Side-chain swaps in a nanobody against a halobacterial protein

The target was a biotin/lipoyl attachment domain-containing protein from Halobacteria.

Target sequence: MAGNDHLEINTADVWPEDTDENEGVVSNWFTSEGSQVEEGDTLCEIQVEKVSVDVPAPAAGTVHEIVCAEDDEFERGDILAVLEAA

Starting nanobody, numbered sequentially along the chain: QVQLVESGGGLVQPGGSLRLSCAASGFTLSRRVMSWVRQAPGEGFEWVSSILPSGEIFDGDSAKGRFTTSRDDAKNTLYLQMSNLQPEDTGVYYCATGSRSSLGSENASWGQGTQVTVSS

Every structure and binding outcome here came from computational prediction, and nothing was measured.

The first mutant, F58Y+N107H, ranked worse than the starting nanobody, which therefore remained the reference, the best design so far and the base for the next swap. In CDR2, Y58 rested against target H6 as phenylalanine had. In CDR3, H107 kept the hydrogen bond to target D13 and added packing against N10 and D13. However, binder E106 now sat near the similarly negative D13, and binder R100 lost its hydrogen bond to the target's G3 backbone. Neither swap could be blamed alone.

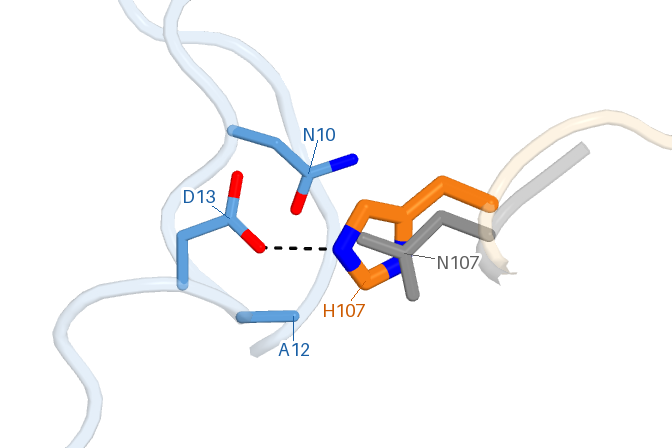
N107H beside target N10, A12 and D13, with the old side chain in gray, the new one in orange and target residues in blue. These views use one predicted model apiece and draw its polar contacts as dashes; the discussion ignores those that don't recur across predictions.

E56P+S101T ranked far lower. Proline gave up the hydrogen bond from CDR2's E56 to target H64. In CDR3, threonine merely leaned on target D5, where serine had hydrogen-bonded through backbone and side chain, and binder S99 also lost its bond to D5. Either set of polar losses could have contributed.

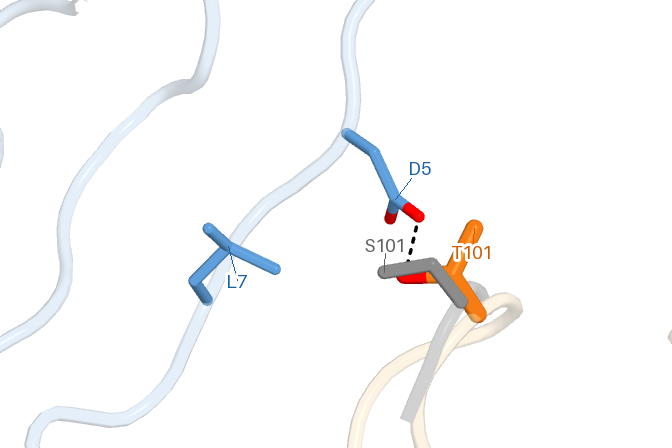
S101T with target D5 and L7.

R32P, in CDR1, was predicted to weaken binding sharply. Arginine had formed a salt bridge with target E8, whereas proline only grazed target I79. Packing by binder V33, L52 and P53 thinned too, suggesting that the cost spread beyond the missing charge.

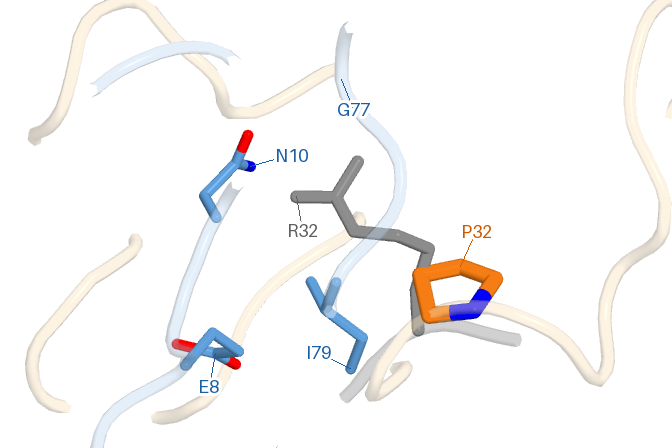
R32P among target E8, N10, G77 and I79.

S101N ranked worse. Asparagine traded serine's hydrogen bonds with target D5 for bonding to the backbone of neighboring N4, while binder V33 and L52 lost their packing against target V82. The longer side chain apparently fitted less well beside D5, despite being polar.

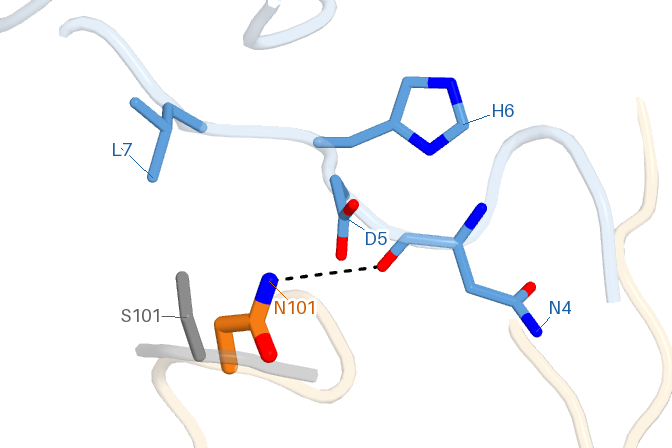
S101N alongside target N4, D5, H6 and L7.

With R32D, the nanobody ranked far lower, and the complex could not be modelled reliably. A negative side chain replaced the positive partner of target E8, so a plausible reading is that attraction turned into repulsion.

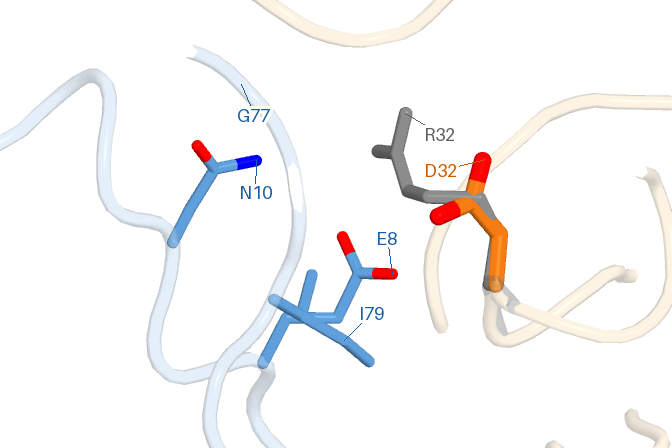
R32D laid onto the reference's pose, with target E8, N10, G77 and I79.

E56I also ranked far worse and left the binder's placement uncertain. Isoleucine's hydrocarbon side chain cannot reproduce glutamate's hydrogen bond to target H64, which may explain the drop.

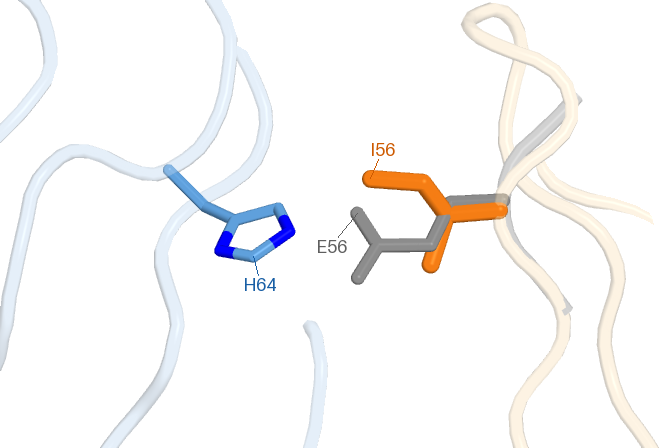
E56I overlaid on the reference's pose, next to target H64.

F58L ranked better and became the new reference. Leucine packed against target H6, as the larger ring had. Binder P53 gained contact with target I79, but V33 and L52 lost packing, and binder E56 came near the like charge of target E65. These mixed changes did not clearly explain the gain.

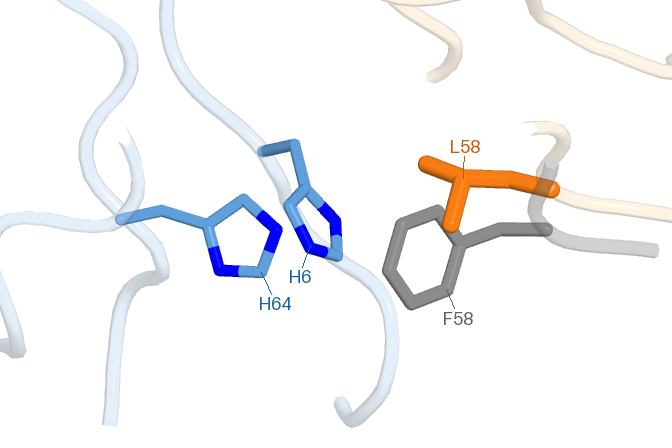
F58L with target H6 and H64.

R32I, made on that new background, was predicted to weaken binding greatly. Isoleucine settled against target I79, but the salt bridge to target E8 disappeared, along with the hydrogen bond from binder V33's backbone to E8. New hydrogen bonds from binder S99 and S101 evidently did not compensate. Like proline and aspartate, isoleucine lacked the positive charge that this acidic patch seemed to favor.

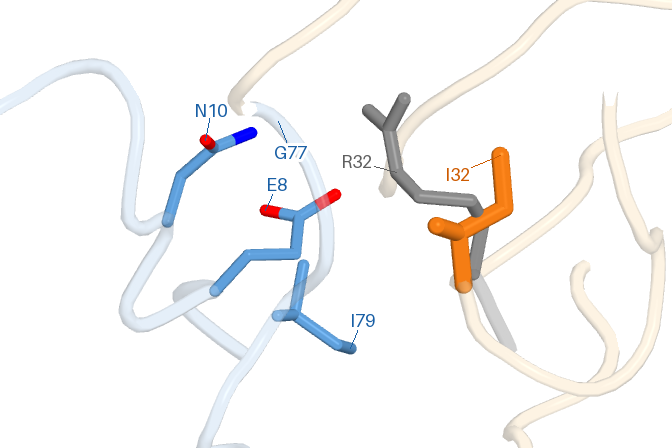
R32I near target E8, N10, G77 and I79.

E56A ranked far lower, with no dependable model of the complex. Alanine removed the negative charge near target E65, but also the group that bonded to target H64. As with isoleucine here, losing that bond was a likely cause, outweighing any relief from repulsion.

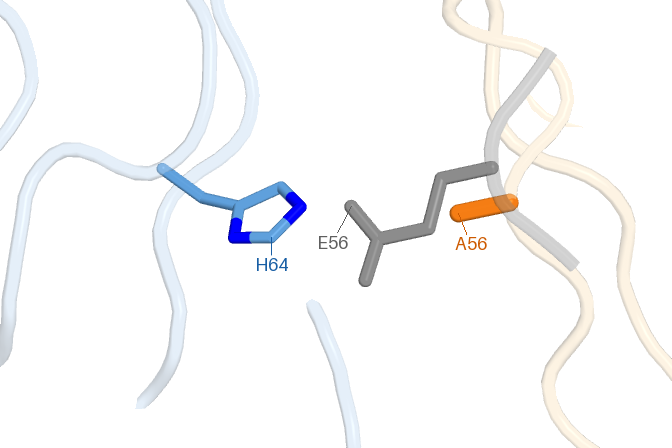
E56A beside target H64.

S102Y, in CDR3, ranked worse. Serine had made no consistent contact with the target, and tyrosine only brushed target E8. Binder S101 even gained a hydrogen bond to target D5, so the contacts left this decline unexplained.

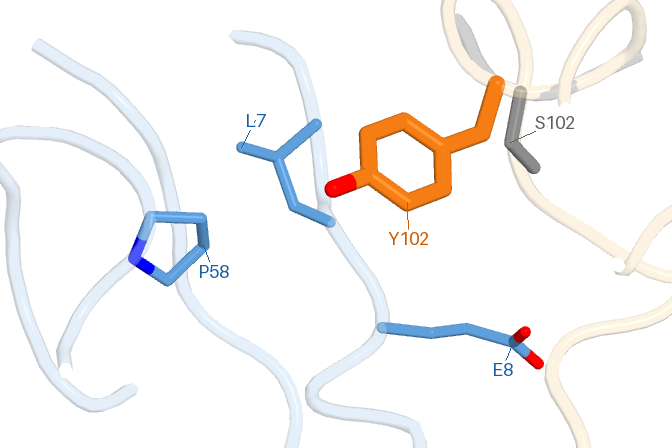
S102Y with target L7, E8 and P58.

The CDR2 swap P53I ranked far worse and gave no trustworthy binding arrangement. Proline had nestled against target V67 and I79. Since isoleucine is also nonpolar, proline's compact shape or its restraint on the loop probably mattered more than hydrophobicity alone.

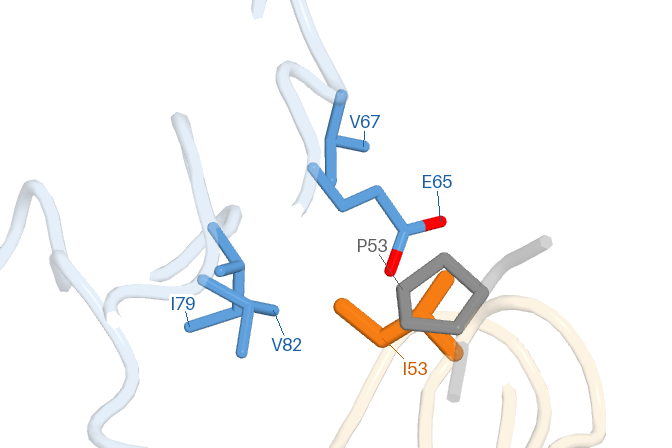
P53I among target E65, V67, I79 and V82.

For S101Y, the prediction was much weaker binding, and the nanobody could not be placed with confidence. In the reference, serine lay directly against target D5. Together with the threonine and asparagine mutants, this suggested little room for anything larger.

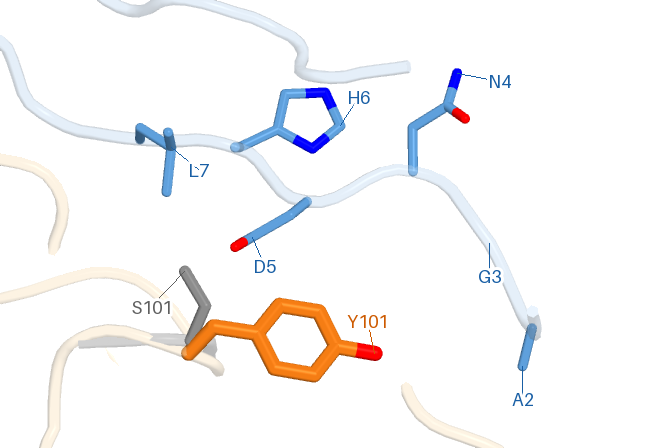
S101Y along the target stretch from A2 to L7.

S54I ranked far lower, again without a reliable structure of the pair. This CDR2 serine had hydrogen-bonded to target E65 through its backbone and its hydroxyl. Isoleucine removed the hydroxyl and would have put nonpolar bulk beside a charged group, probably a poor match.

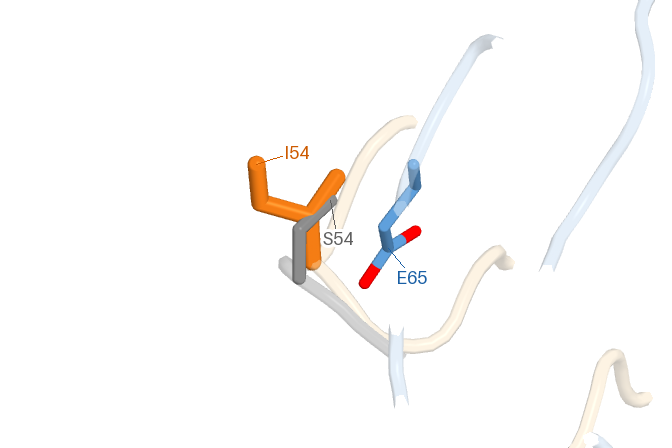
S54I next to target E65.

S99N was predicted to strengthen binding and joined F58L in the reference. Asparagine preserved this CDR3 position's hydrogen bond to the target's H6 backbone, and its own backbone now bonded to target E8. CDR1 contacts shifted as well. Binder R31 gained packing against target C68 and D78 and a hydrogen bond to the E73 backbone. Binder R32 and V33 lost their polar links to E8, with R32 pairing with target D78 in this design. The benefit may have come from this wider rearrangement.

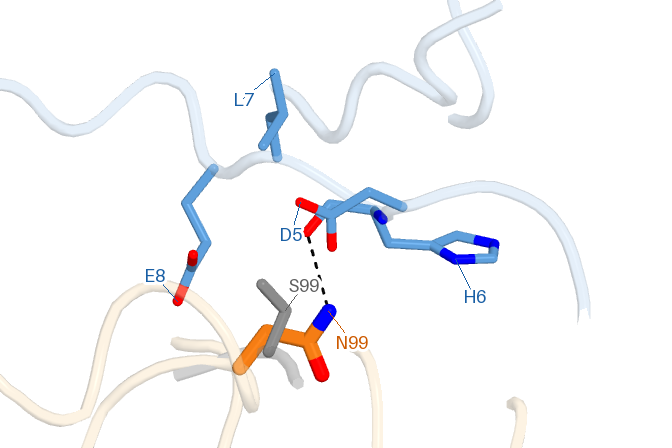
S99N with target D5, H6, L7 and E8.

R31K ranked about the same and was not carried forward. Lysine retained the hydrogen bond to the target's E73 backbone, the packing against D78 and the backbone-to-backbone bond with I79. It lost arginine's contact with target C68 and the salt bridge to D78, which implied that those added little here.

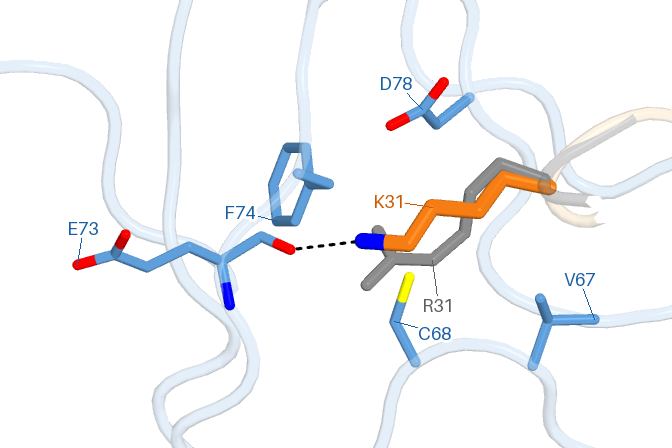
R31K among target V67, C68, E73, F74 and D78.

E56D+S101N ranked far worse. The shorter aspartate still bonded to target H64 and still lay near E65, while N101 lost serine's hydrogen bond to target D5 and found no stable replacement. That pointed toward S101N, which had already ranked lower alone, although a cost from E56D could not be excluded.

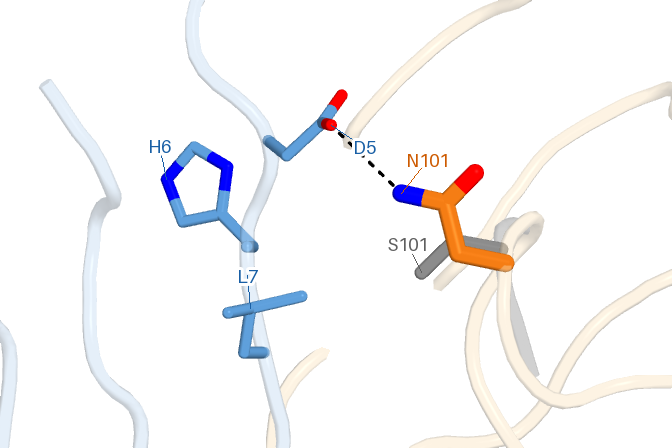
S101N beside target D5, H6 and L7.

S30R+V33I, both in CDR1, ranked higher and became the reference. R30 only skimmed target V67, as serine had. Valine had packed against target E8, whereas the larger I33 also reached H6 and V82 and restored the backbone hydrogen bond to E8. Binder R32 left target G77 and D78 to renew its salt bridge with E8, and binder P53 gained contact with target E65. The contacts suggested better filling by isoleucine, but neither swap was tested alone.

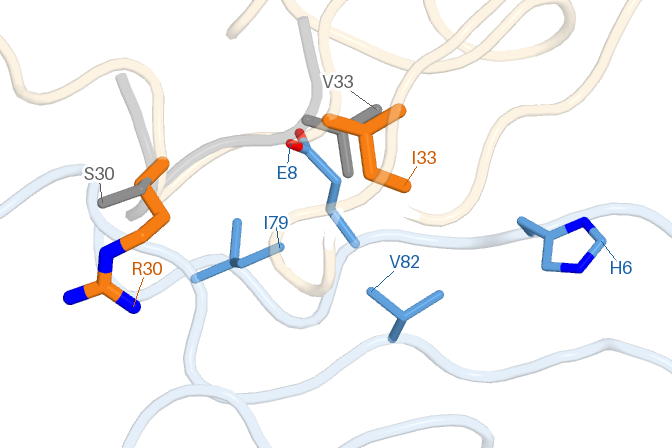
V33I and S30R with target H6, E8, I79 and V82.

The best design overall carried S30R+V33I+F58L+S99N. It ranked far better than the starting nanobody, and its interface was predicted with confidence.

Final sequence: QVQLVESGGGLVQPGGSLRLSCAASGFTLRRRIMSWVRQAPGEGFEWVSSILPSGEILDGDSAKGRFTTSRDDAKNTLYLQMSNLQPEDTGVYYCATGNRSSLGSENASWGQGTQVTVSS

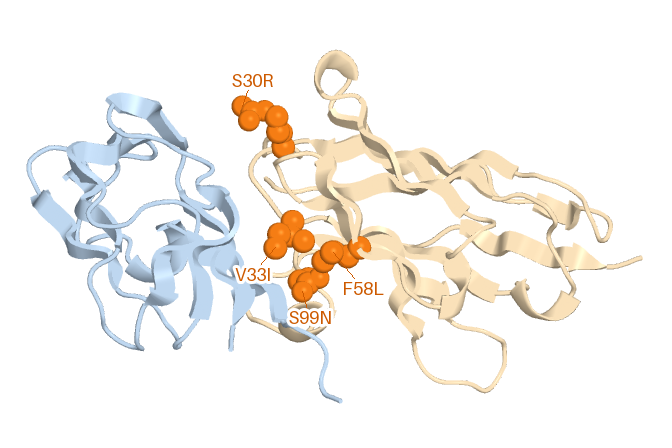
The whole final complex, with the target in pale blue, the binder in pale orange and the side chains that differ from the start as orange spheres.

Taken together, the predictions favored a binder that met this target's acidic residues with positive charges and hydrogen bonds while covering the surface around its H6, V67, I79 and V82. In CDR1, that meant arginine at 32 for target E8, and either arginine or lysine at 31 near target E73 and D78. Isoleucine at 33, favored in combination with R30, spanned target H6, E8 and V82.

In CDR2, the preferred residues were proline at 53 against target V67 and I79, serine at 54 for E65, glutamate at 56 for H64, and leucine over phenylalanine at 58 against H6. In CDR3, asparagine at 99 and a small serine at 101 engaged the target's D5 and H6 segment, while binder N107 bonded to target D13.

The predictions argued against removing the positive charge at binder position 32, replacing P53 with isoleucine, putting nonpolar side chains at 54 or 56, and adding bulk at 101 or 102. The swaps they favored at the main contact positions were modest changes in size or shape that kept nonpolar residues nonpolar and polar residues polar.